# Fitting a minibinder to the surface of CheW

A protein surface that mixes nonpolar and charged groups poses a double problem: a binder must cover the hydrocarbon without stranding the polar atoms beside it. The target here is the chemotaxis protein CheW from Sphingomonas, at a site where leucines and valines on β-strands lie among aspartates and arginines. All structures and binding outcomes described here come from computation rather than measurement.

Target sequence: MSELFLVAEVAGQSIAVASRSVESVVDLGEVTPTPLAARHVLGLATLRSRIVTVIDTAGTLTGTPSTGRPRRAIVSAIEGHHYAFVVDALDDVAMFAAQPLESGVALAGAWAGATSGLVEQGGTSALVVDLSALVPGIQGSRVN

Starting 64-residue minibinder: MELSPEEQEQLEFMIRLYKTYKRTIEDASPGDYKAMRELYFRFYRKMVANPALKEAFREYLAEQ

Predicted structure:
């Protein structure tokens, strides 16, 4: 069964995100660092009078905080809150038939908890990532 | 004319992109809309290559 995915790049890895979880995409402007924020939260940003929590997606997945200025993000609403997941690039939106990860496939760290499948189709190779797993304190989150 | 389940999913996403992009350009903030514009037009071009989707989206727009 094919589904529509947004393909993006994070930490040198292609990821696929189900389109139903994508509210929008943005070029991030000012991100206000938030004192006492969770380790992988970069801060807050304002988008059309809405405050979104900016997530260091690469840092969450690799365990090493990202450096440099975040530029682009996928916006998703999760449990009544809006999050901006920083990505390095947005590549495509296309139909793919995601495959389950085979037994014995080793994924490092937080990737294992966030990845639900694989796309290898039409020249695309991407891990299917559940964005809610990257939010601290959310059920199914691997970051807390 | 009836869309396949896959075509219906694509139409629904196109409509979401349209609504989001329309709101974004109404804000008139240049930095806020570039990513949405790129995604919207990239997907729109893909979608209109399918005549059934092109017509379905035209019908949606006509009702707005």
């Amino acid at each position: 069964m094919s589904e529509l995915f947004l393909v993006a790049e994070v930490a040198g890895q292609s990821i696929a995100v189900a389109s139903r979880s994508v509210e929008s995409v943005v070029d991030l402007g000012e991100v206000t660092p938030t004192p006492l924020a969770a380790r992988h939260v970069l801060g807050l940003a304002t988008l059309r009078s809405r405050i979104v929590t900016v997530i260091d997606t690469a840092g969450t997945l690799t365990g090493t905080p990202s450096t440099g200025r975040p530029r682009r993000a996928i916006v998703s609403a999760i449990e009544g809150h809006h999050y901006a997941f920083v990505v390095d690039a947005l590549d495509d939106v296309a139909m793919f038939a995601a495959q389950p990860l085979e037994s014995g496939v080793a994924l490092a760290g937080a990737w294992a908890g966030a990845t639900s499948g694989l796309v290898e189709q039409g020249g695309t190779s991407a891990l299917v990532v559940d964005l809610s797993a990257l939010v601290p304190g959310i059920q199914g989150s691997r970051v807390n | 004319m009836e869309l396949s389940p896959e075509e219906q999913e694509q139409l629904e996403f196109m409509i979401r992109l349209y609504k989001t992009y329309k709101r974004t350009i109404e804000d008139a903030s240049p930095g806020d809309y570039k990513a949405m514009r790129e995604l919207y037009f990239r997907f729109y071009r893909k979608m209109v290559a399918n005549p059934a989707l092109k017509e379905a989206f035209r019908e949606y727009l006509a009702e707005q």

The binder meets the site with two helices. Each variant is made from, and compared with, the best design so far, called the baseline.

## The nonpolar middle of the site

The L39R variant is predicted to leave the binder less able to bind CheW. L39, on helix 2, rests against target V25, and with arginine there no reliable model of the complex emerges. Forcing a charge against a nonpolar surface is the likely cost.

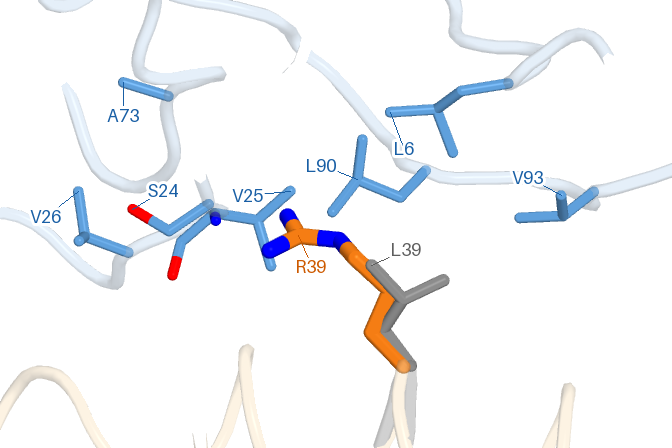
L39R laid onto the baseline pose near target V25, L90 and V93, with the old side chain gray, the new one orange and target residues blue. Each close-up shows one of several predicted models, with close polar atoms joined by dashes; the text follows the consensus of the predictions, so the two can differ.

With F13W/K34N introduced, predicted affinity falls. On helix 1, F13 covers target L4, S19 and V93, while K34 on helix 2 sits near the like charge of target R72. Removing that charge could help and a larger ring could crowd the interface, but the pose is uncertain and the two effects cannot be separated.

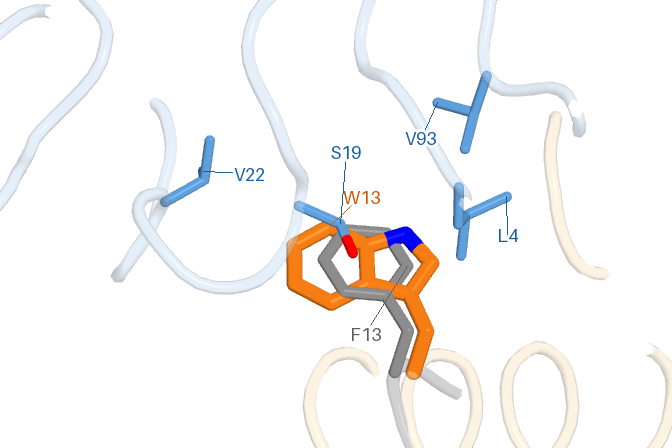
F13W beside target L4, S19, V22 and V93.

Relative to the baseline, Q10L probably binds about the same. Glutamine on helix 1 touches target M95, and leucine reaches target L4 as well. Binder R16 also gains a hydrogen bond to the backbone of target V22. These additions bring no clear benefit, so the starting design remains the baseline.

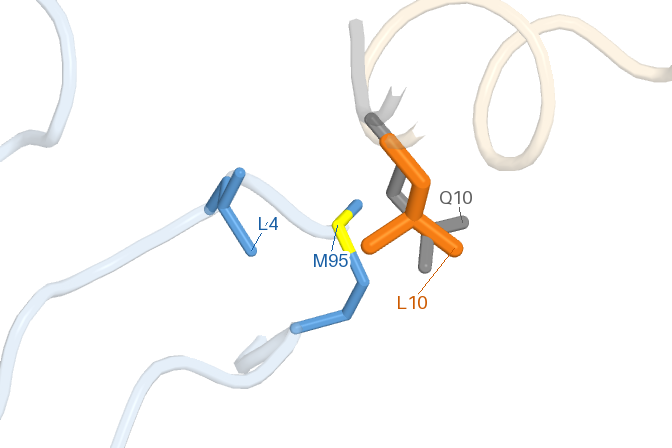
Q10L beside target L4 and M95.

## Along helix 2

After D32E, the binder is expected to hold the target far more tightly. Aspartate only grazes target D27. Glutamate, one methylene longer, forms a salt bridge with target R50, hydrogen-bonds to target S24, and lies against both S24 and V26. The extra reach apparently delivers the carboxylate to suitable partners.

The backbone hydrogen bond to target D27 also passes from binder A35 to G31, A35 leaves target R72, and binder R16 gains a bond to the backbone of target V22. This variant becomes the baseline.

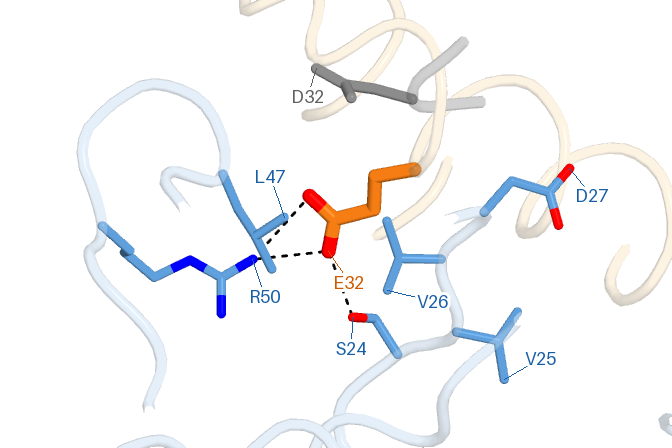
D32E among target S24, V26, D27 and R50.

F43L greatly impairs predicted binding. Leucine touches the same target residues as phenylalanine, L4 and V93, and binder F13 and L39 even gain nonpolar contacts. The contacts alone do not explain the loss, though a broad aromatic ring may fill this space better than a smaller, branched chain.

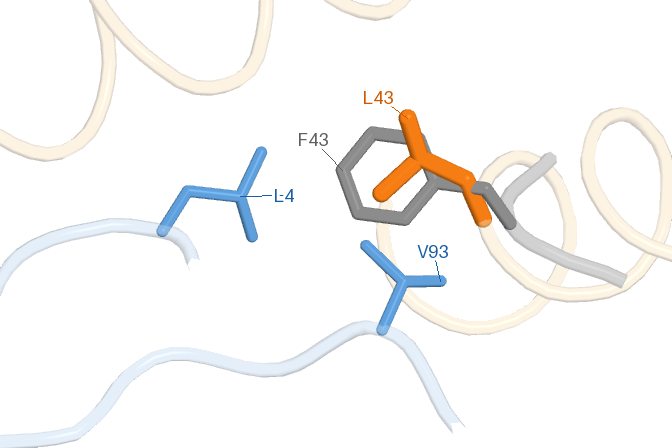
F43L against target L4 and V93.

The G31I mutant should bind less avidly than the baseline. Isoleucine keeps glycine's backbone hydrogen bond to target D27 and adds packing against target D27 and L28, but binder E32 loses its salt bridge to target R50. Accommodating a side chain here may displace the start of helix 2.

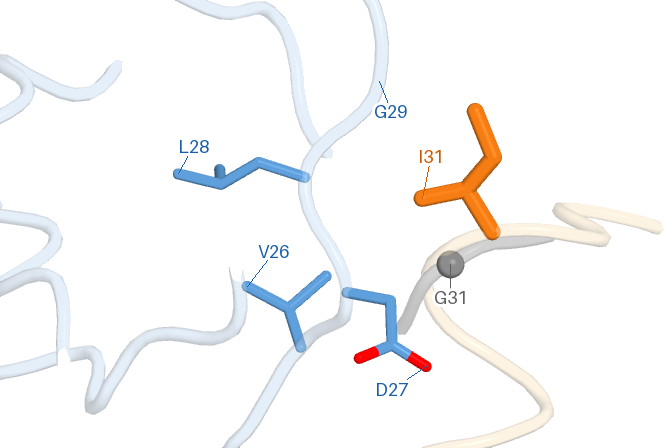
G31I beside target V26, D27, L28 and G29.

## The rim and its neighbors

In the models, the R16S/K46W variant is far less able to bind, and it has no dependable pose. R16 on helix 1 ordinarily hydrogen-bonds to the backbone of target S19 and V22. K46 on helix 2 pairs with target D92 and bonds to the backbone of target V93. Serine is probably too short to replace the first, and tryptophan lacks the charge of the second, but either substitution could be responsible.

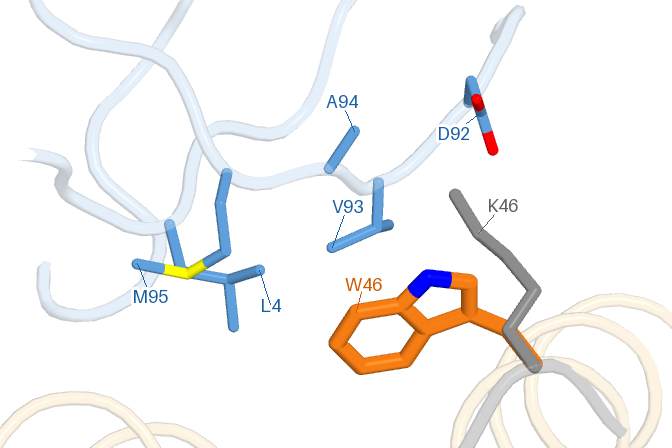
K46W laid onto the baseline pose near target D92, V93 and A94.

With E9D/F13W in place, computed affinity drops sharply. E9 on helix 1 lies against target E3 and L4 and hydrogen-bonds to the L4 backbone, whereas the shorter aspartate makes no lasting contact. Tryptophan keeps target L4 and S19 but trades V93 for V22. Both variants containing F13W fare poorly, although neither tests it alone.

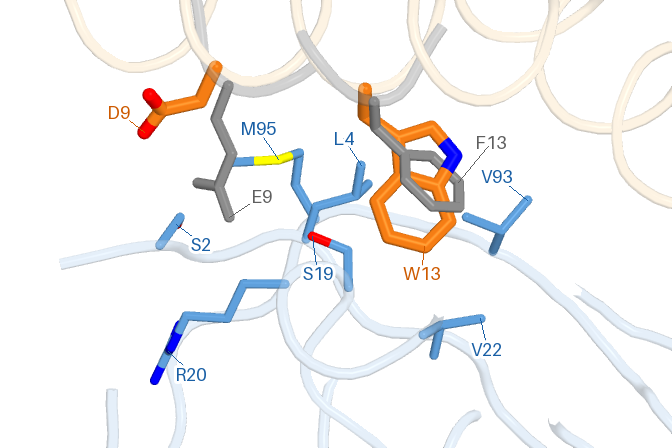
E9D/F13W near target S2, L4, S19, V22 and V93.

Compared with the baseline, E32V probably binds far worse, and its placement on the target is uncertain. Valine can neither pair with target R50 nor offer a side-chain hydrogen bond to target S24. Together with the aspartate result, this suggests that position 32 needs both charge and reach.

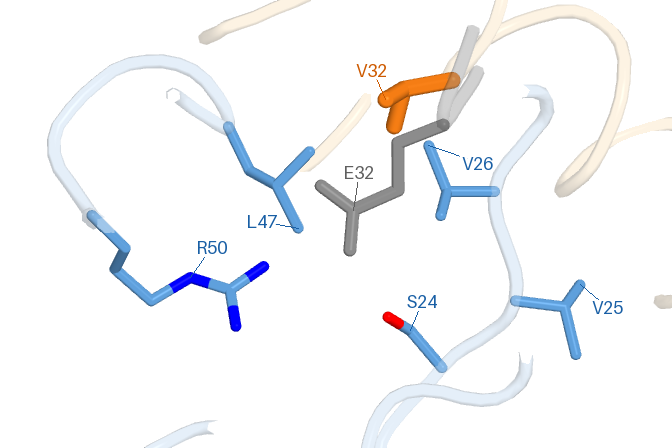
E32V laid onto the baseline pose near target S24, V26 and R50.

After E6W, the predicted grip on CheW is much looser. E6, near the start of helix 1, lies against target M95. Tryptophan might seem a natural partner for methionine, yet no convincing pose results, perhaps because the ring is too bulky for this edge.

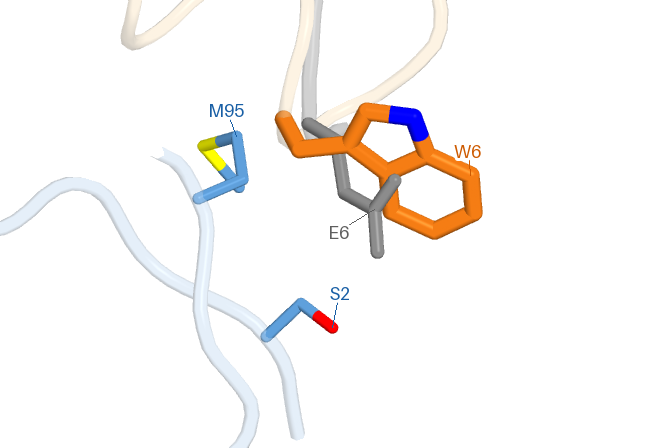
E6W near target S2 and M95.

## Around the turn between the helices

D27E/A49E improves predicted binding. At the end of helix 1, binder D27 packs against target R48 and bonds to it through the backbone. Glutamate keeps the hydrogen bond and adds another to target S49. Position 49, on helix 2 of the binder, makes no sustained contact as either residue. The new bond is a plausible explanation, but neither substitution is tested alone, and both enter the baseline.

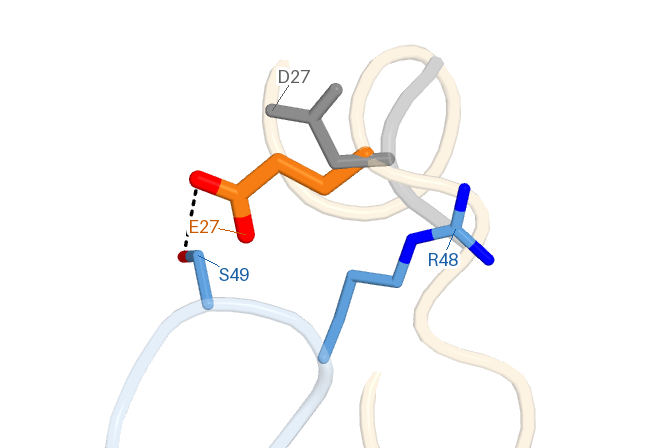
D27E beside target R48 and S49.

The T24L mutant should bind far less avidly. T24 on helix 1 has no persistent target contact, and leucine only brushes target R48. Binder A28 and A35 gain contacts, but hydrogen bonds from binder R16, E27 and G31 to target V22, S49 and D27, respectively, disappear. The larger side chain may alter how the helices sit on the site.

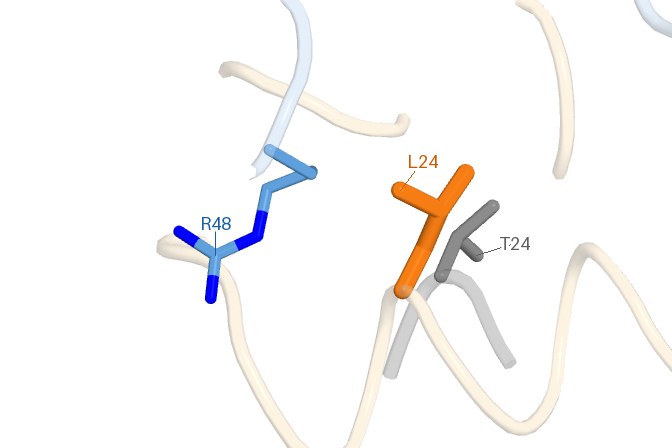
T24L near target R48.

The G31R variant is expected to be much less able to bind. Arginine retains the backbone hydrogen bond and packs against target D27 and G29, but forms no salt bridge with the aspartate. Farther away, binder E6 loses contact with target S2. These changes hardly explain so large a loss, but alongside G31I they suggest that glycine's small size or backbone freedom matters.

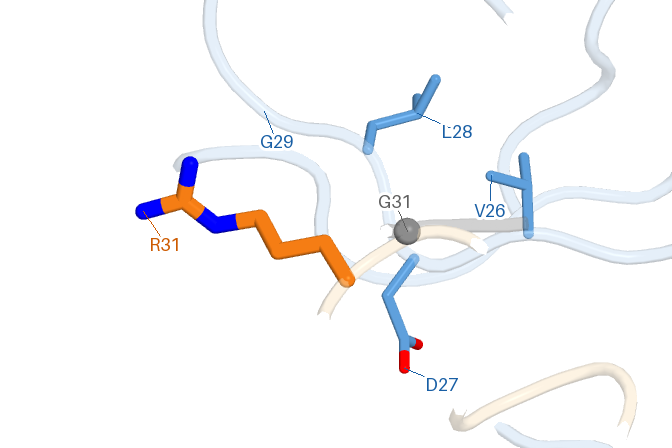
G31R beside target V26, D27, L28 and G29.

With A35W introduced, modelled affinity falls steeply. The methyl group of A35, on helix 2, fits against target V25 and V26. The tryptophan variant yields no trustworthy pose, as might be expected if the helix lies too close to the strand to admit an indole ring.

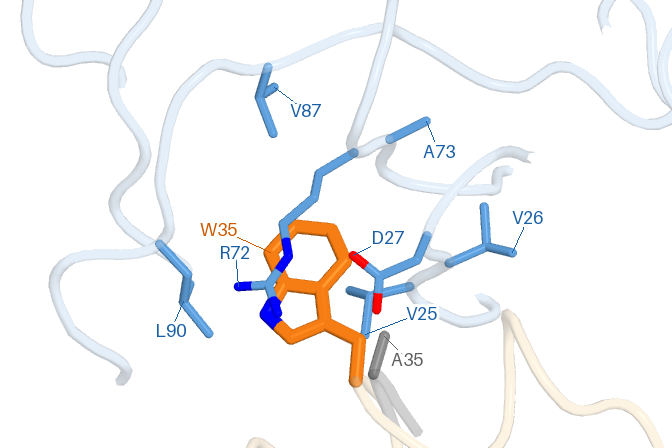
A35W near target V25, V26, D27 and R72.

Relative to the baseline, I25K probably binds better. Neither side chain at this helix 1 position keeps contact with the target, and the only change at the interface is that binder E6 loses its contact with target S2. The contacts therefore offer no explanation, though lysine may better suit a solvent-exposed position. The substitution is carried forward.

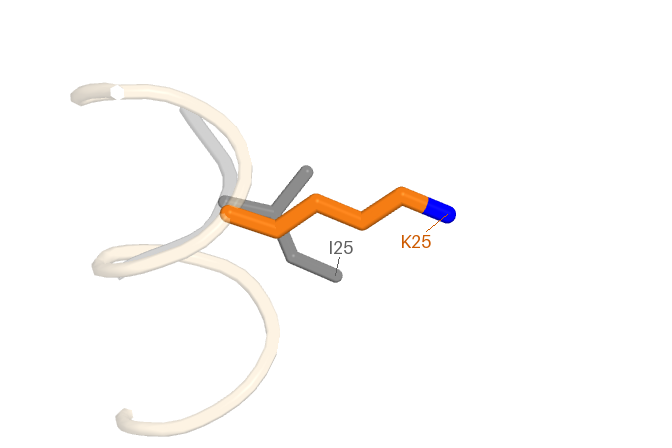
I25K, with no target residue close enough to be drawn.

After T24L/G31Y, the binder is predicted to hold on far more loosely. L24 makes no stable target contact, and tyrosine merely skims target D27, losing glycine's backbone hydrogen bond. Binder E32 gains packing on target L47 but loses its hydrogen bond to target S24, while binder R16 and E27 lose theirs to target V22 and S49. Since T24L is already very damaging alone, tyrosine's share is unknown.

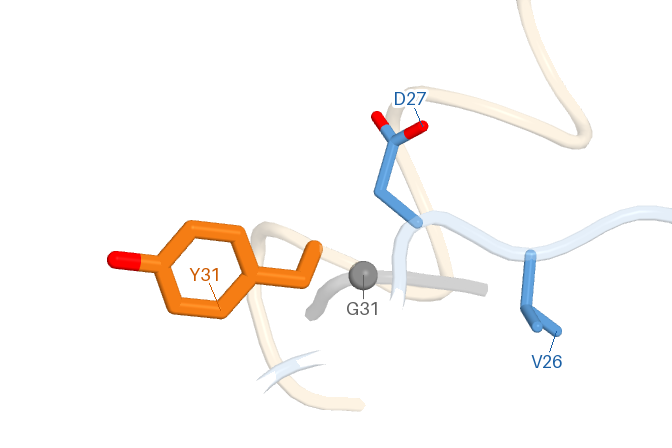
G31Y beside target V26 and D27.

## The interface as a whole

The best design carries I25K/D27E/D32E/A49E. It has a confidently modelled interface and is predicted to bind far better than the starting design.

Final sequence: MELSPEEQEQLEFMIRLYKTYKRTKEEASPGEYKAMRELYFRFYRKMVENPALKEAFREYLAEQ

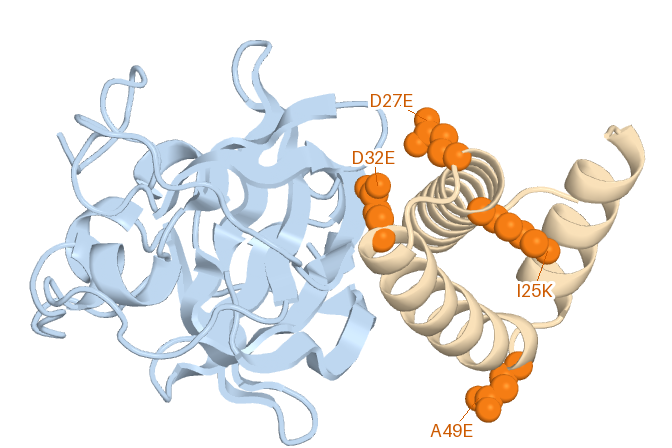
The final complex, with the target pale blue, the binder pale orange and the side chains that differ from the start as orange spheres.

For this site, the predictions favor a closely fitted nonpolar center: binder F43 and probably F13 over target L4 and V93, L39 against target V25, and a small A35 against target V25 and V26. Around it they favor long polar side chains, above all binder E32, which reaches target S24 and R50. Binder E9, R16, E27 and K46 supply further hydrogen bonds or charge pairing, though each is tested only alongside another substitution. Away from the target, lysine is preferred to isoleucine at binder position 25.

The predictions also favor keeping binder G31 and T24, and avoiding tryptophan at positions 6 and 35, arginine at 39 and leucine at 43. Added contact alone is a poor guide here, since a bulkier side chain can touch more of CheW while the polar interactions around it are lost.